The target is bacterial 6-carboxy-5,6,7,8-tetrahydropterin synthase: MPYELKIETAFAAAHNLLNYCGQCENLHGHNWKIEIYVQGSELDKSGMLIDFKILKDHTNTILDVLDHTYLNELPIFTDKSPSSELIAEYIFIELEKMLSELPVQVKKIVAWESEKAAASFFR

The starting nanobody, numbered sequentially along its chain: QVQLVESGGGLVQPGGRLRLSCAASGFTFIRSLMQWYRQSPGTERELVAAIIVYLDATDYGDSVKGRFTISRDNAKTTVYLEMNSLKPEDTATYYCSAKQRGKRYWGRGTQVTVSS

Predicted starting complex, target first:
Amino acid sequence: MPYELKIETAFAAAHNLLNYCGQCENLHGHNWKIEIYVQGSELDKSGMLIDFKILKDHTNTILDVLDHTYLNELPIFTDKSPSSELIAEYIFIELEKMLSELPVQVKKIVAWESEKAAASFFR
Amino acid sequence: QVQLVESGGGLVQPGGRLRLSCAASGFTFIRSLMQWYRQSPGTERELVAAIIVYLDATDYGDSVKGRFTISRDNAKTTVYLEMNSLKPEDTATYYCSAKQRGKRYWGRGTQVTVSS
Repeated sequence: MPYELKIETAFAAAHNLLNYCGQCENLHGHNWKIEIYVQGSELDKSGMLIDFKILKDHTNTILDVLDHTYLNELPIFTDKSPSSELIAEYIFIELEKMLSELPVQVKKIVAWESEKAAASFFR
Repeated sequence: QVQLVESGGGLVQPGGRLRLSCAASGFTFIRSLMQWYRQSPGTERELVAAIIVYLDATDYGDSVKGRFTISRDNAKTTVYLEMNSLKPEDTATYYCSAKQRGKRYWGRGTQVTVSS
């Protein structure tokens, strides 16, 4: 697919990683930087794969729920460890649903938990 | 300005049912976490049910699982709590809450009393 668009955004949240130290969990937080890659081959009449405003709006619908929360309390992470991997996967799947009627594909989501450590989800 | 208006509380016998409503306005409803909490005198507020509005993902407190159902109507910007098989220990003030981008808002609450 010859065209790729990238946006970057961020959210801050807290989490515990379940089963990390057996019966003990430590609450801690991160500022996650999120990279979103979408791709496709068909441009609209204005020469856009997708309007960046539309892509950002869908992304904000997903991230506004996560931002400034304790992730473990969200229904989407019930009995799960909300790791950077699962965060990236969650964003990927939800954005894919939101874009399903458009001639674009979500290529990859990258969730940076720090400047030097990231997890990605892609098909 | 954010407003959350609960209704549907009342007096009901054990084993009965009630449906609570929370009409919401003043924020982007689809982007919110909506919750029901309850509180009895002398206790802390307890989470009863939660819903991520845009994707209809729900979760429940252990004491109400299988008896209570949270739902929403996006067109009316309203969340509901369907309460079945009510017990005396469900007696409390029930509060609607909205959370968006770290800010939490509360309704005034509606009283539910389960008594014979």

All structures and changes in binding described here are computational predictions, and none has been checked by experiment.

## Variant 1: Y54L+R101K

Y54L+R101K is expected to reduce affinity sharply relative to the starting nanobody, the initial parent. In the parent's CDR2, Y54 lies against target T61, I62, V65 and M98 and hydrogen-bonds to Y90. Its CDR3 residue R101 forms salt bridges with target D64 and D67. The variant cannot be placed reliably, so the loss could reflect the missing ring, lysine's poorer hydrogen bonding, or both.

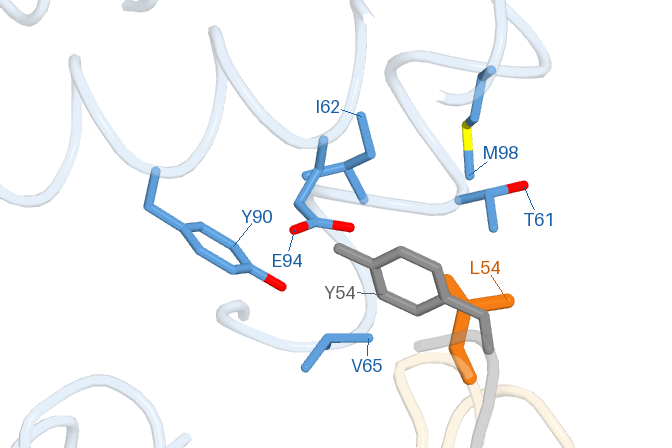
Y54L near target T61, I62, V65, Y90 and M98, with the old side chain gray, the new one orange and the target's residues blue. Here and below, any dashes link polar atoms that lie close in one sampled model; some don't hold up in repeat predictions, and the text doesn't count them.

## Variant 2: L33R+T58V

A drop in affinity is expected from L33R+T58V. The parent's L33, in CDR1, rests against target L74, while its T58, in CDR2, only grazes target P75. The variant's binding mode is uncertain, but putting a charge beside a hydrophobic leucine is a plausible cost.

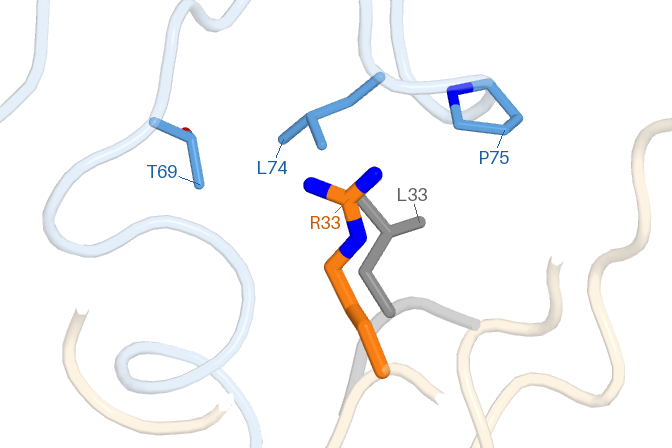
L33R beside target T69, L74 and P75.

## Variant 3: Y54W+G102E

Y54W+G102E is expected to reduce affinity greatly. Tryptophan may be too bulky for the site that binder Y54 occupies around target I62 and V65. Glutamate adds a negative charge in CDR3, where glycine just reaches target D67 and H68. Without a dependable model of the complex, neither explanation is established.

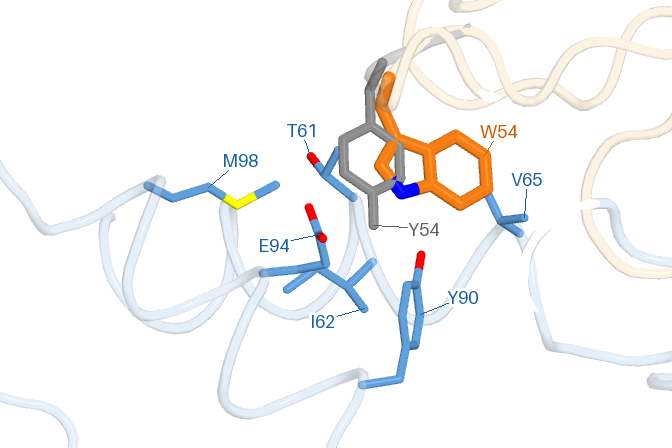
Y54W laid onto the parent's pose, among target T61, I62, V65, Y90 and M98.

## Variant 4: Y54F+L55Q

With Y54F+L55Q, affinity is expected to be greatly enhanced. Binder F54 gives up the hydrogen bond to target Y90, keeps the ring's other contacts and also touches E94. Its neighbor Q55 loses leucine's contact with target I76 but hydrogen-bonds to Y90 and E94. The pair seems to divide the work well, with a nonpolar ring on the hydrophobic patch and an amide at its polar edge. This variant becomes the parent.

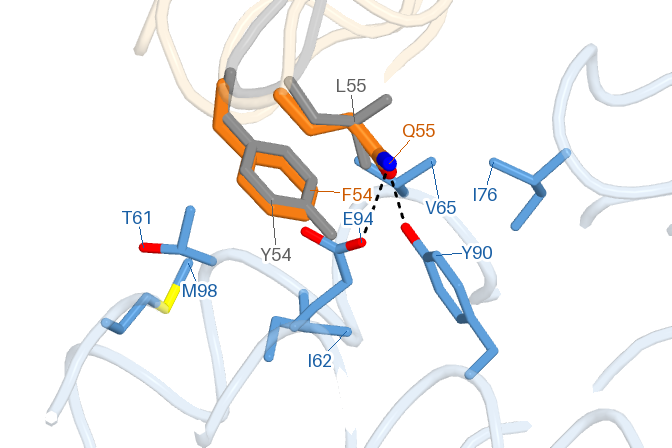
Y54F+L55Q with target I62, V65, I76, Y90, E94 and M98.

## Variant 5: T58I+R101Y

T58I+R101Y is expected to reduce affinity substantially. Binder I58 brushes target P75 just as threonine did. Binder Y101 touches and hydrogen-bonds to target D64, but cannot reproduce arginine's salt bridges with D64 and D67. Losing the positive charge beside these aspartates is the likelier cause.

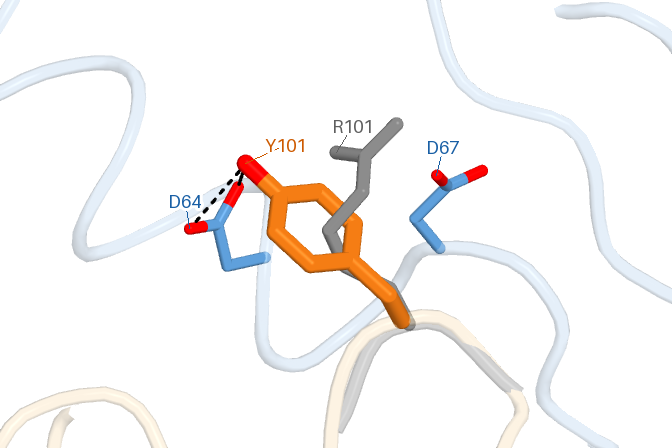
R101Y facing target D64 and D67.

## Variant 6: R31V+Q55S

A large reduction in affinity is expected for R31V+Q55S. The parent's R31, in CDR1, runs along a target helix past N60, hydrogen-bonding to T61 and forming salt bridges with D57 and D64. Valine retains only a faint contact with T61, and binder S55 appears too short to hold target Y90 and E94. The nanobody also shifts, breaking the contact of its I52 with target I76 and the backbone hydrogen bond of its G102 with target D67.

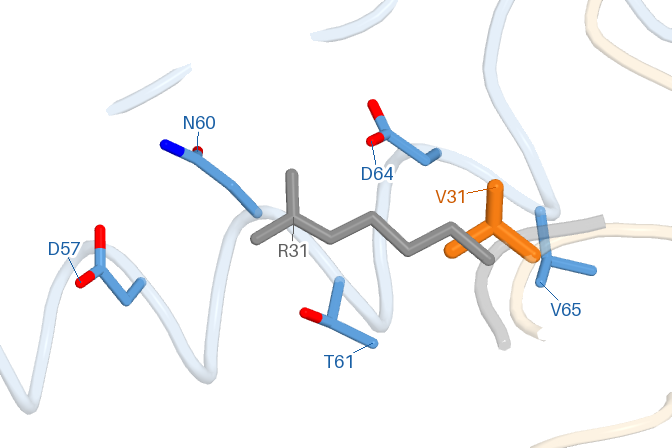
R31V alongside target D57, N60, T61, D64 and V65.

## Variant 7: R31L+T58P

R31L+T58P is expected to reduce affinity steeply. Leucine cannot supply the salt bridges that binder R31 makes with target D57 and D64. Proline, at a position that scarcely meets target P75, may distort the CDR2 backbone. No reliable complex emerges to separate these effects.

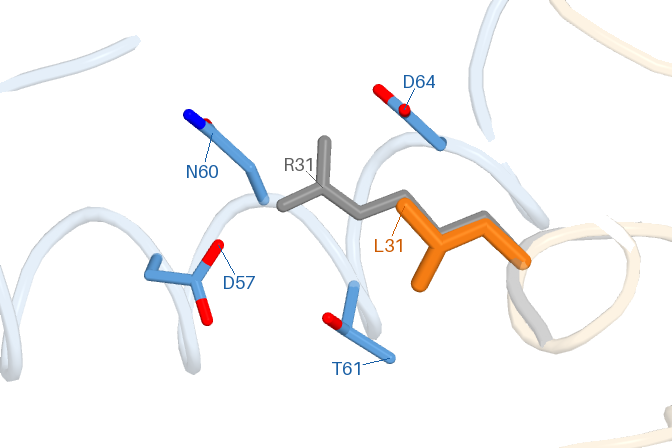
R31L laid onto the parent's pose, by target D57, N60, T61 and D64.

## Variant 8: I52V+G102E

I52V+G102E is expected to leave affinity about the same. In CDR2, valine preserves isoleucine's contacts with target V65, P75 and I76. Binder E102 loses glycine's backbone hydrogen bond to target D67 and brings a like charge near it, but gains contact with H68. Binder K99 now hydrogen-bonds to the backbone of those target residues, and binder R101 settles against D67, which may compensate. The parent is kept.

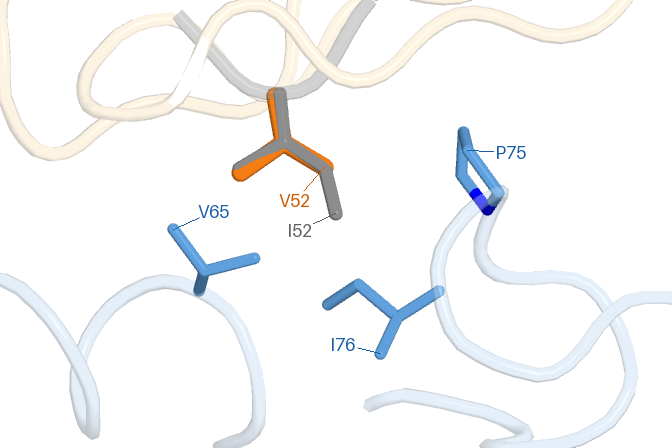
I52V against target V65, P75 and I76.

## Variant 9: Q55W+G102E

Affinity is expected to fall markedly with Q55W+G102E, which yields no trustworthy pose. Since G102E was tolerated alongside I52V, suspicion falls mainly on tryptophan. It replaces the amide that hydrogen-bonds to target Y90 and E94 with a large ring that may not fit there.

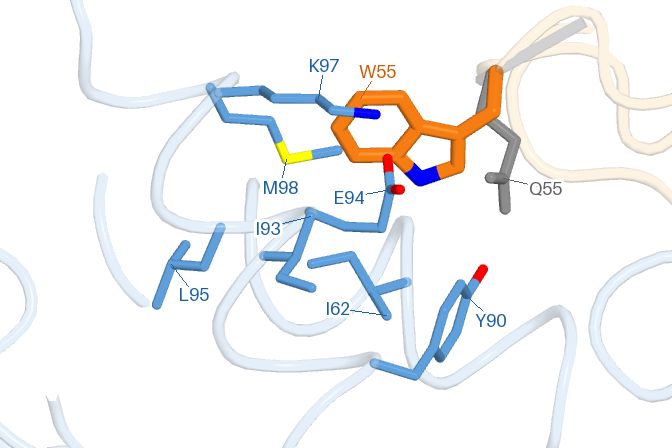
Q55W laid onto the parent's pose, near target Y90, I93, E94, K97 and M98.

## Variant 10: Q55N+D56G

Q55N+D56G is expected to enhance affinity. Binder N55 keeps the hydrogen bond to target Y90 and still touches E94, though without hydrogen-bonding to it. Binder position 56 makes no lasting target contact as either residue, so the contacts do not explain the gain. Glycine might ease the CDR2 turn, or removing a negative charge might suit this acidic surface. Both mutations pass into the new parent.

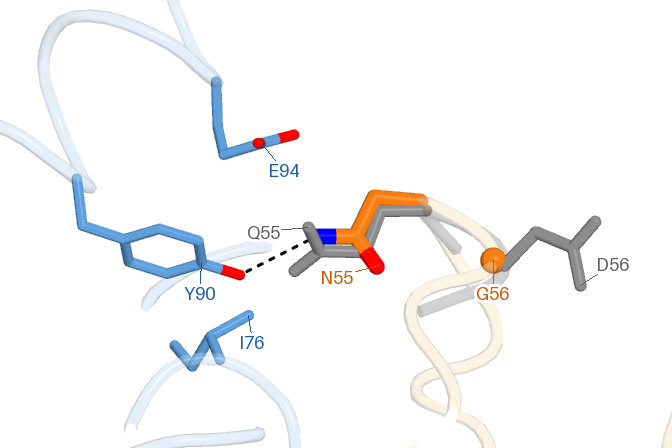
Q55N+D56G with target I76, Y90 and E94.

## Variant 11: S32K+N55D

For S32K+N55D, the expectation is much reduced affinity. Binder D55 retains the hydrogen bond to target Y90 but sets a carboxylate beside E94, where repulsion is likely. In CDR1, K32 loses serine's slight contact with target V65 and finds no steady replacement. Binder R101 also loses its packing and backbone hydrogen bond with target D64 and its salt bridge with D67, so the disturbance extends to CDR3.

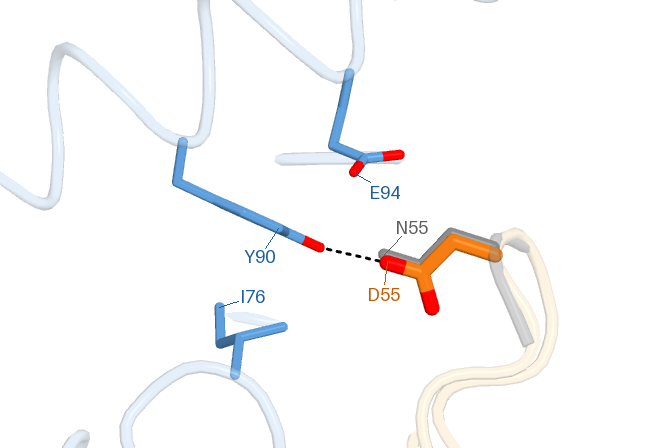
N55D next to target I76, Y90 and E94.

## Variant 12: A50W+R101V

A50W+R101V is expected to reduce affinity considerably. Where alanine hardly reached target P75, binder W50 lies against it and hydrogen-bonds to the backbone of E73. However, binder L33 loses contact with target P75, and binder D59 no longer leans on target T78. Binder V101 still touches target D64 but lacks the backbone hydrogen bond to it and the salt bridge with D67. These losses apparently outweigh the new contacts.

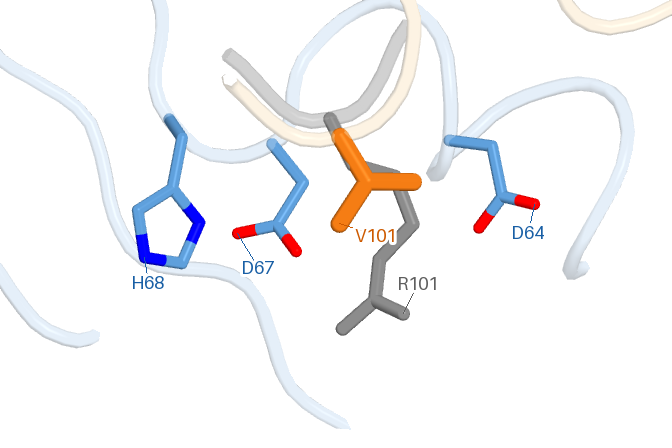
R101V opposite target D64, D67 and H68.

## Variant 13: T58I+D59S

Little change in affinity is expected from T58I+D59S. Binder I58 remains at the fringe of target P75. Binder S59 keeps aspartate's contact with P75 but loses both its packing and its hydrogen bond with target T78, suggesting that this CDR2 contact is dispensable. The tolerance of T58I here also points to R101Y as the problem in variant 5. The parent stays as it is.

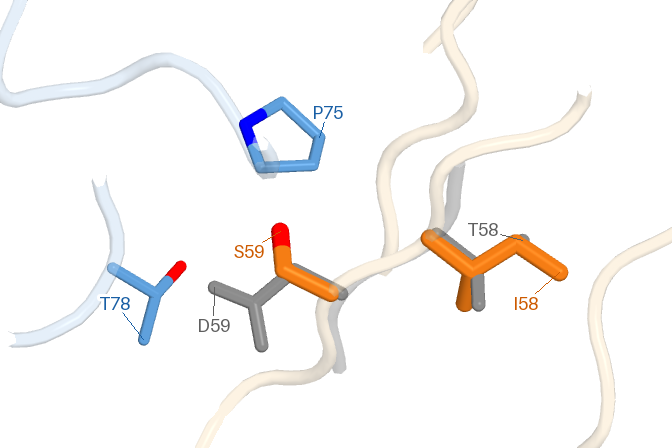
T58I+D59S by target P75 and T78.

## Variant 14: F54Y+R101P

F54Y+R101P is expected to reduce affinity. Binder Y54 keeps the ring's contacts and adds hydrogen bonds to target Y90 and E94, while binder N55 trades its packing against E94 for a hydrogen bond. Binder P101 touches target D64 and D67, but loses arginine's backbone hydrogen bond and salt bridge. The added CDR2 bonds apparently do not make up for this, although the hydroxyl's own effect is not isolated.

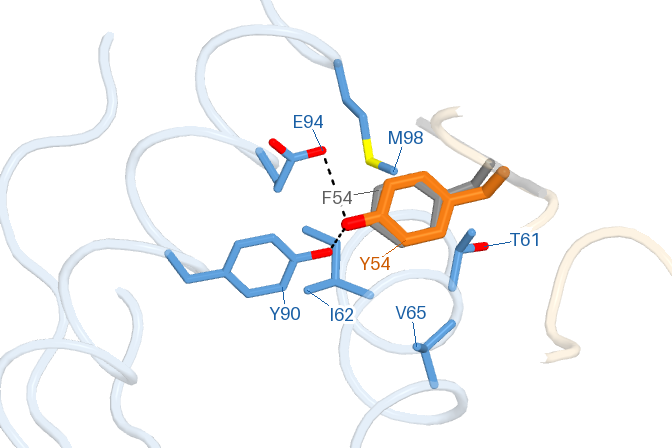
F54Y among target T61, I62, V65, Y90, E94 and M98.

## Variant 15: R31P+I52L

A severe reduction in affinity is expected with R31P+I52L, and the binding geometry is unresolved. Proline removes binder R31's salt bridges with target D57 and D64 and constrains CDR1. Leucine branches differently from binder I52 and may fit target V65, P75 and I76 less well, though losing the arginine could be enough.

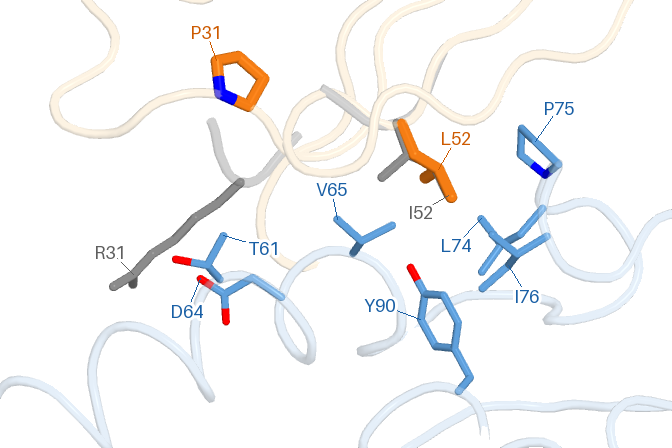
R31P+I52L laid onto the parent's pose, with target T61, D64, V65, P75 and I76.

## Variant 16: N55L+A57V

N55L+A57V is expected to reduce affinity strongly. Restoring leucine at binder position 55 removes the side chain's hydrogen bond to target Y90. Valine enlarges the CDR2 residue A57, which only skims target P75 and I76, and may crowd them. The variant has no well-defined pose, so both readings are tentative.

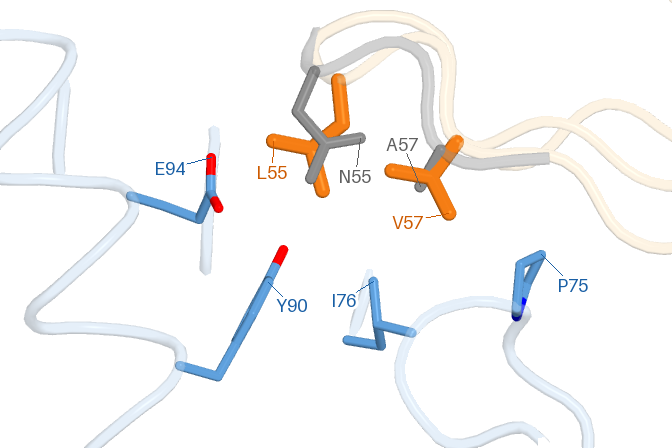
N55L+A57V near target P75, I76, Y90 and E94.

## Variant 17: I52R+A57G

Much lower affinity is expected of I52R+A57G. Arginine puts a long, charged side chain where binder I52 meets the nonpolar target residues V65, P75 and I76, and glycine removes a methyl group at the edge of that patch. Burying the charge seems the greater liability, though no convincing complex is available to show it.

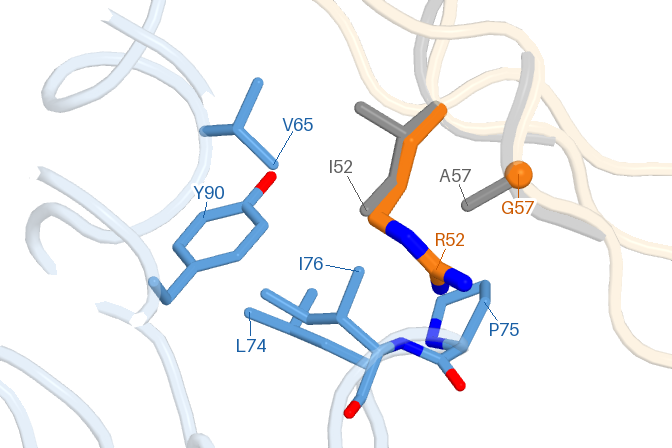
I52R+A57G laid onto the parent's pose, with target V65, L74, P75, I76 and Y90.

## Variant 18: R31E+F54W

R31E+F54W is expected to reduce affinity heavily, and its placement on the target is doubtful. Binder E31 would face target D57 and D64 with a like charge instead of forming salt bridges. Tryptophan may overfill the site that binder F54 occupies around target I62, V65 and M98, consistent with variant 3. Either mutation could account for the loss.

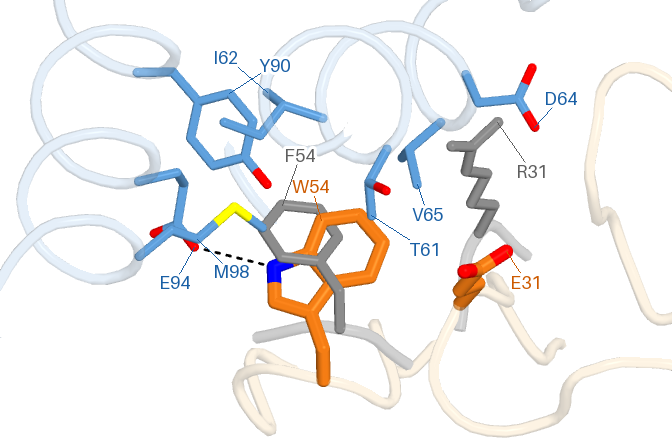
R31E+F54W with target T61, I62, D64, V65, E94 and M98.

## Variant 19: R31F+G102N

R31F+G102N is expected to bring a large reduction in affinity. Phenylalanine offers neither charge nor side-chain hydrogen bonds to target D57, T61 and D64. Asparagine may disturb the backbone hydrogen bond between binder G102 and target D67. The pose is too uncertain to tell, but the result matches every other variant lacking R31.

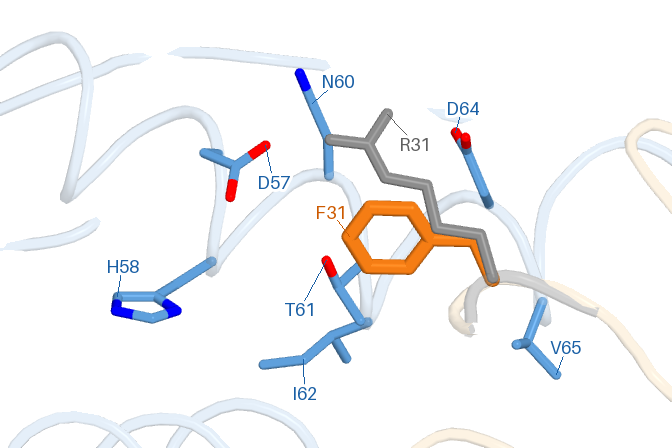
R31F laid onto the parent's pose, along target D57, N60, T61 and D64.

## The resulting design

Variant 10 is the best design overall, differing from the start by Y54F+L55N+D56G. Its interface is modeled with confidence, and it is expected to have greatly enhanced affinity over the starting nanobody.

Its sequence: QVQLVESGGGLVQPGGRLRLSCAASGFTFIRSLMQWYRQSPGTERELVAAIIVFNGATDYGDSVKGRFTISRDNAKTTVYLEMNSLKPEDTATYYCSAKQRGKRYWGRGTQVTVSS

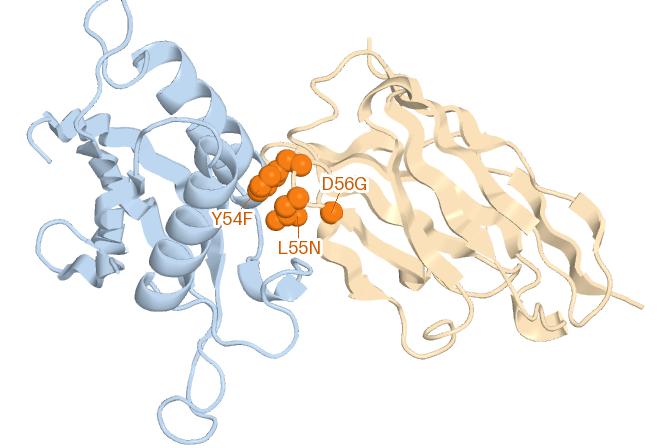
The whole final complex, with the target pale blue, the binder pale orange and the side chains that differ from the start as orange spheres.

## What this target wants

The predictions favor a hydrophobic center flanked by arginines. Binder F54 covers target T61, I62, V65 and M98, while isoleucine or valine at binder position 52 covers target V65, P75 and I76, with binder L33 close by. Binder R31 pairs with target D57 and D64, and binder R101 engages target D64 and D67. Every variant replacing either arginine is predicted to bind less well, even the one carrying R101K, though each has another mutation too.

At binder position 55, the predictions favor a neutral amide that hydrogen-bonds to target Y90, best seen as N55 paired with G56. Binder positions 58, 59 and 102 appear more forgiving.

They argue against leucine or tryptophan at binder position 54, acids at 31 or 55, arginine at 33 or 52, and tryptophan at 55. Because every variant combines mutations, these preferences are inferences from recurring patterns and modeled contacts.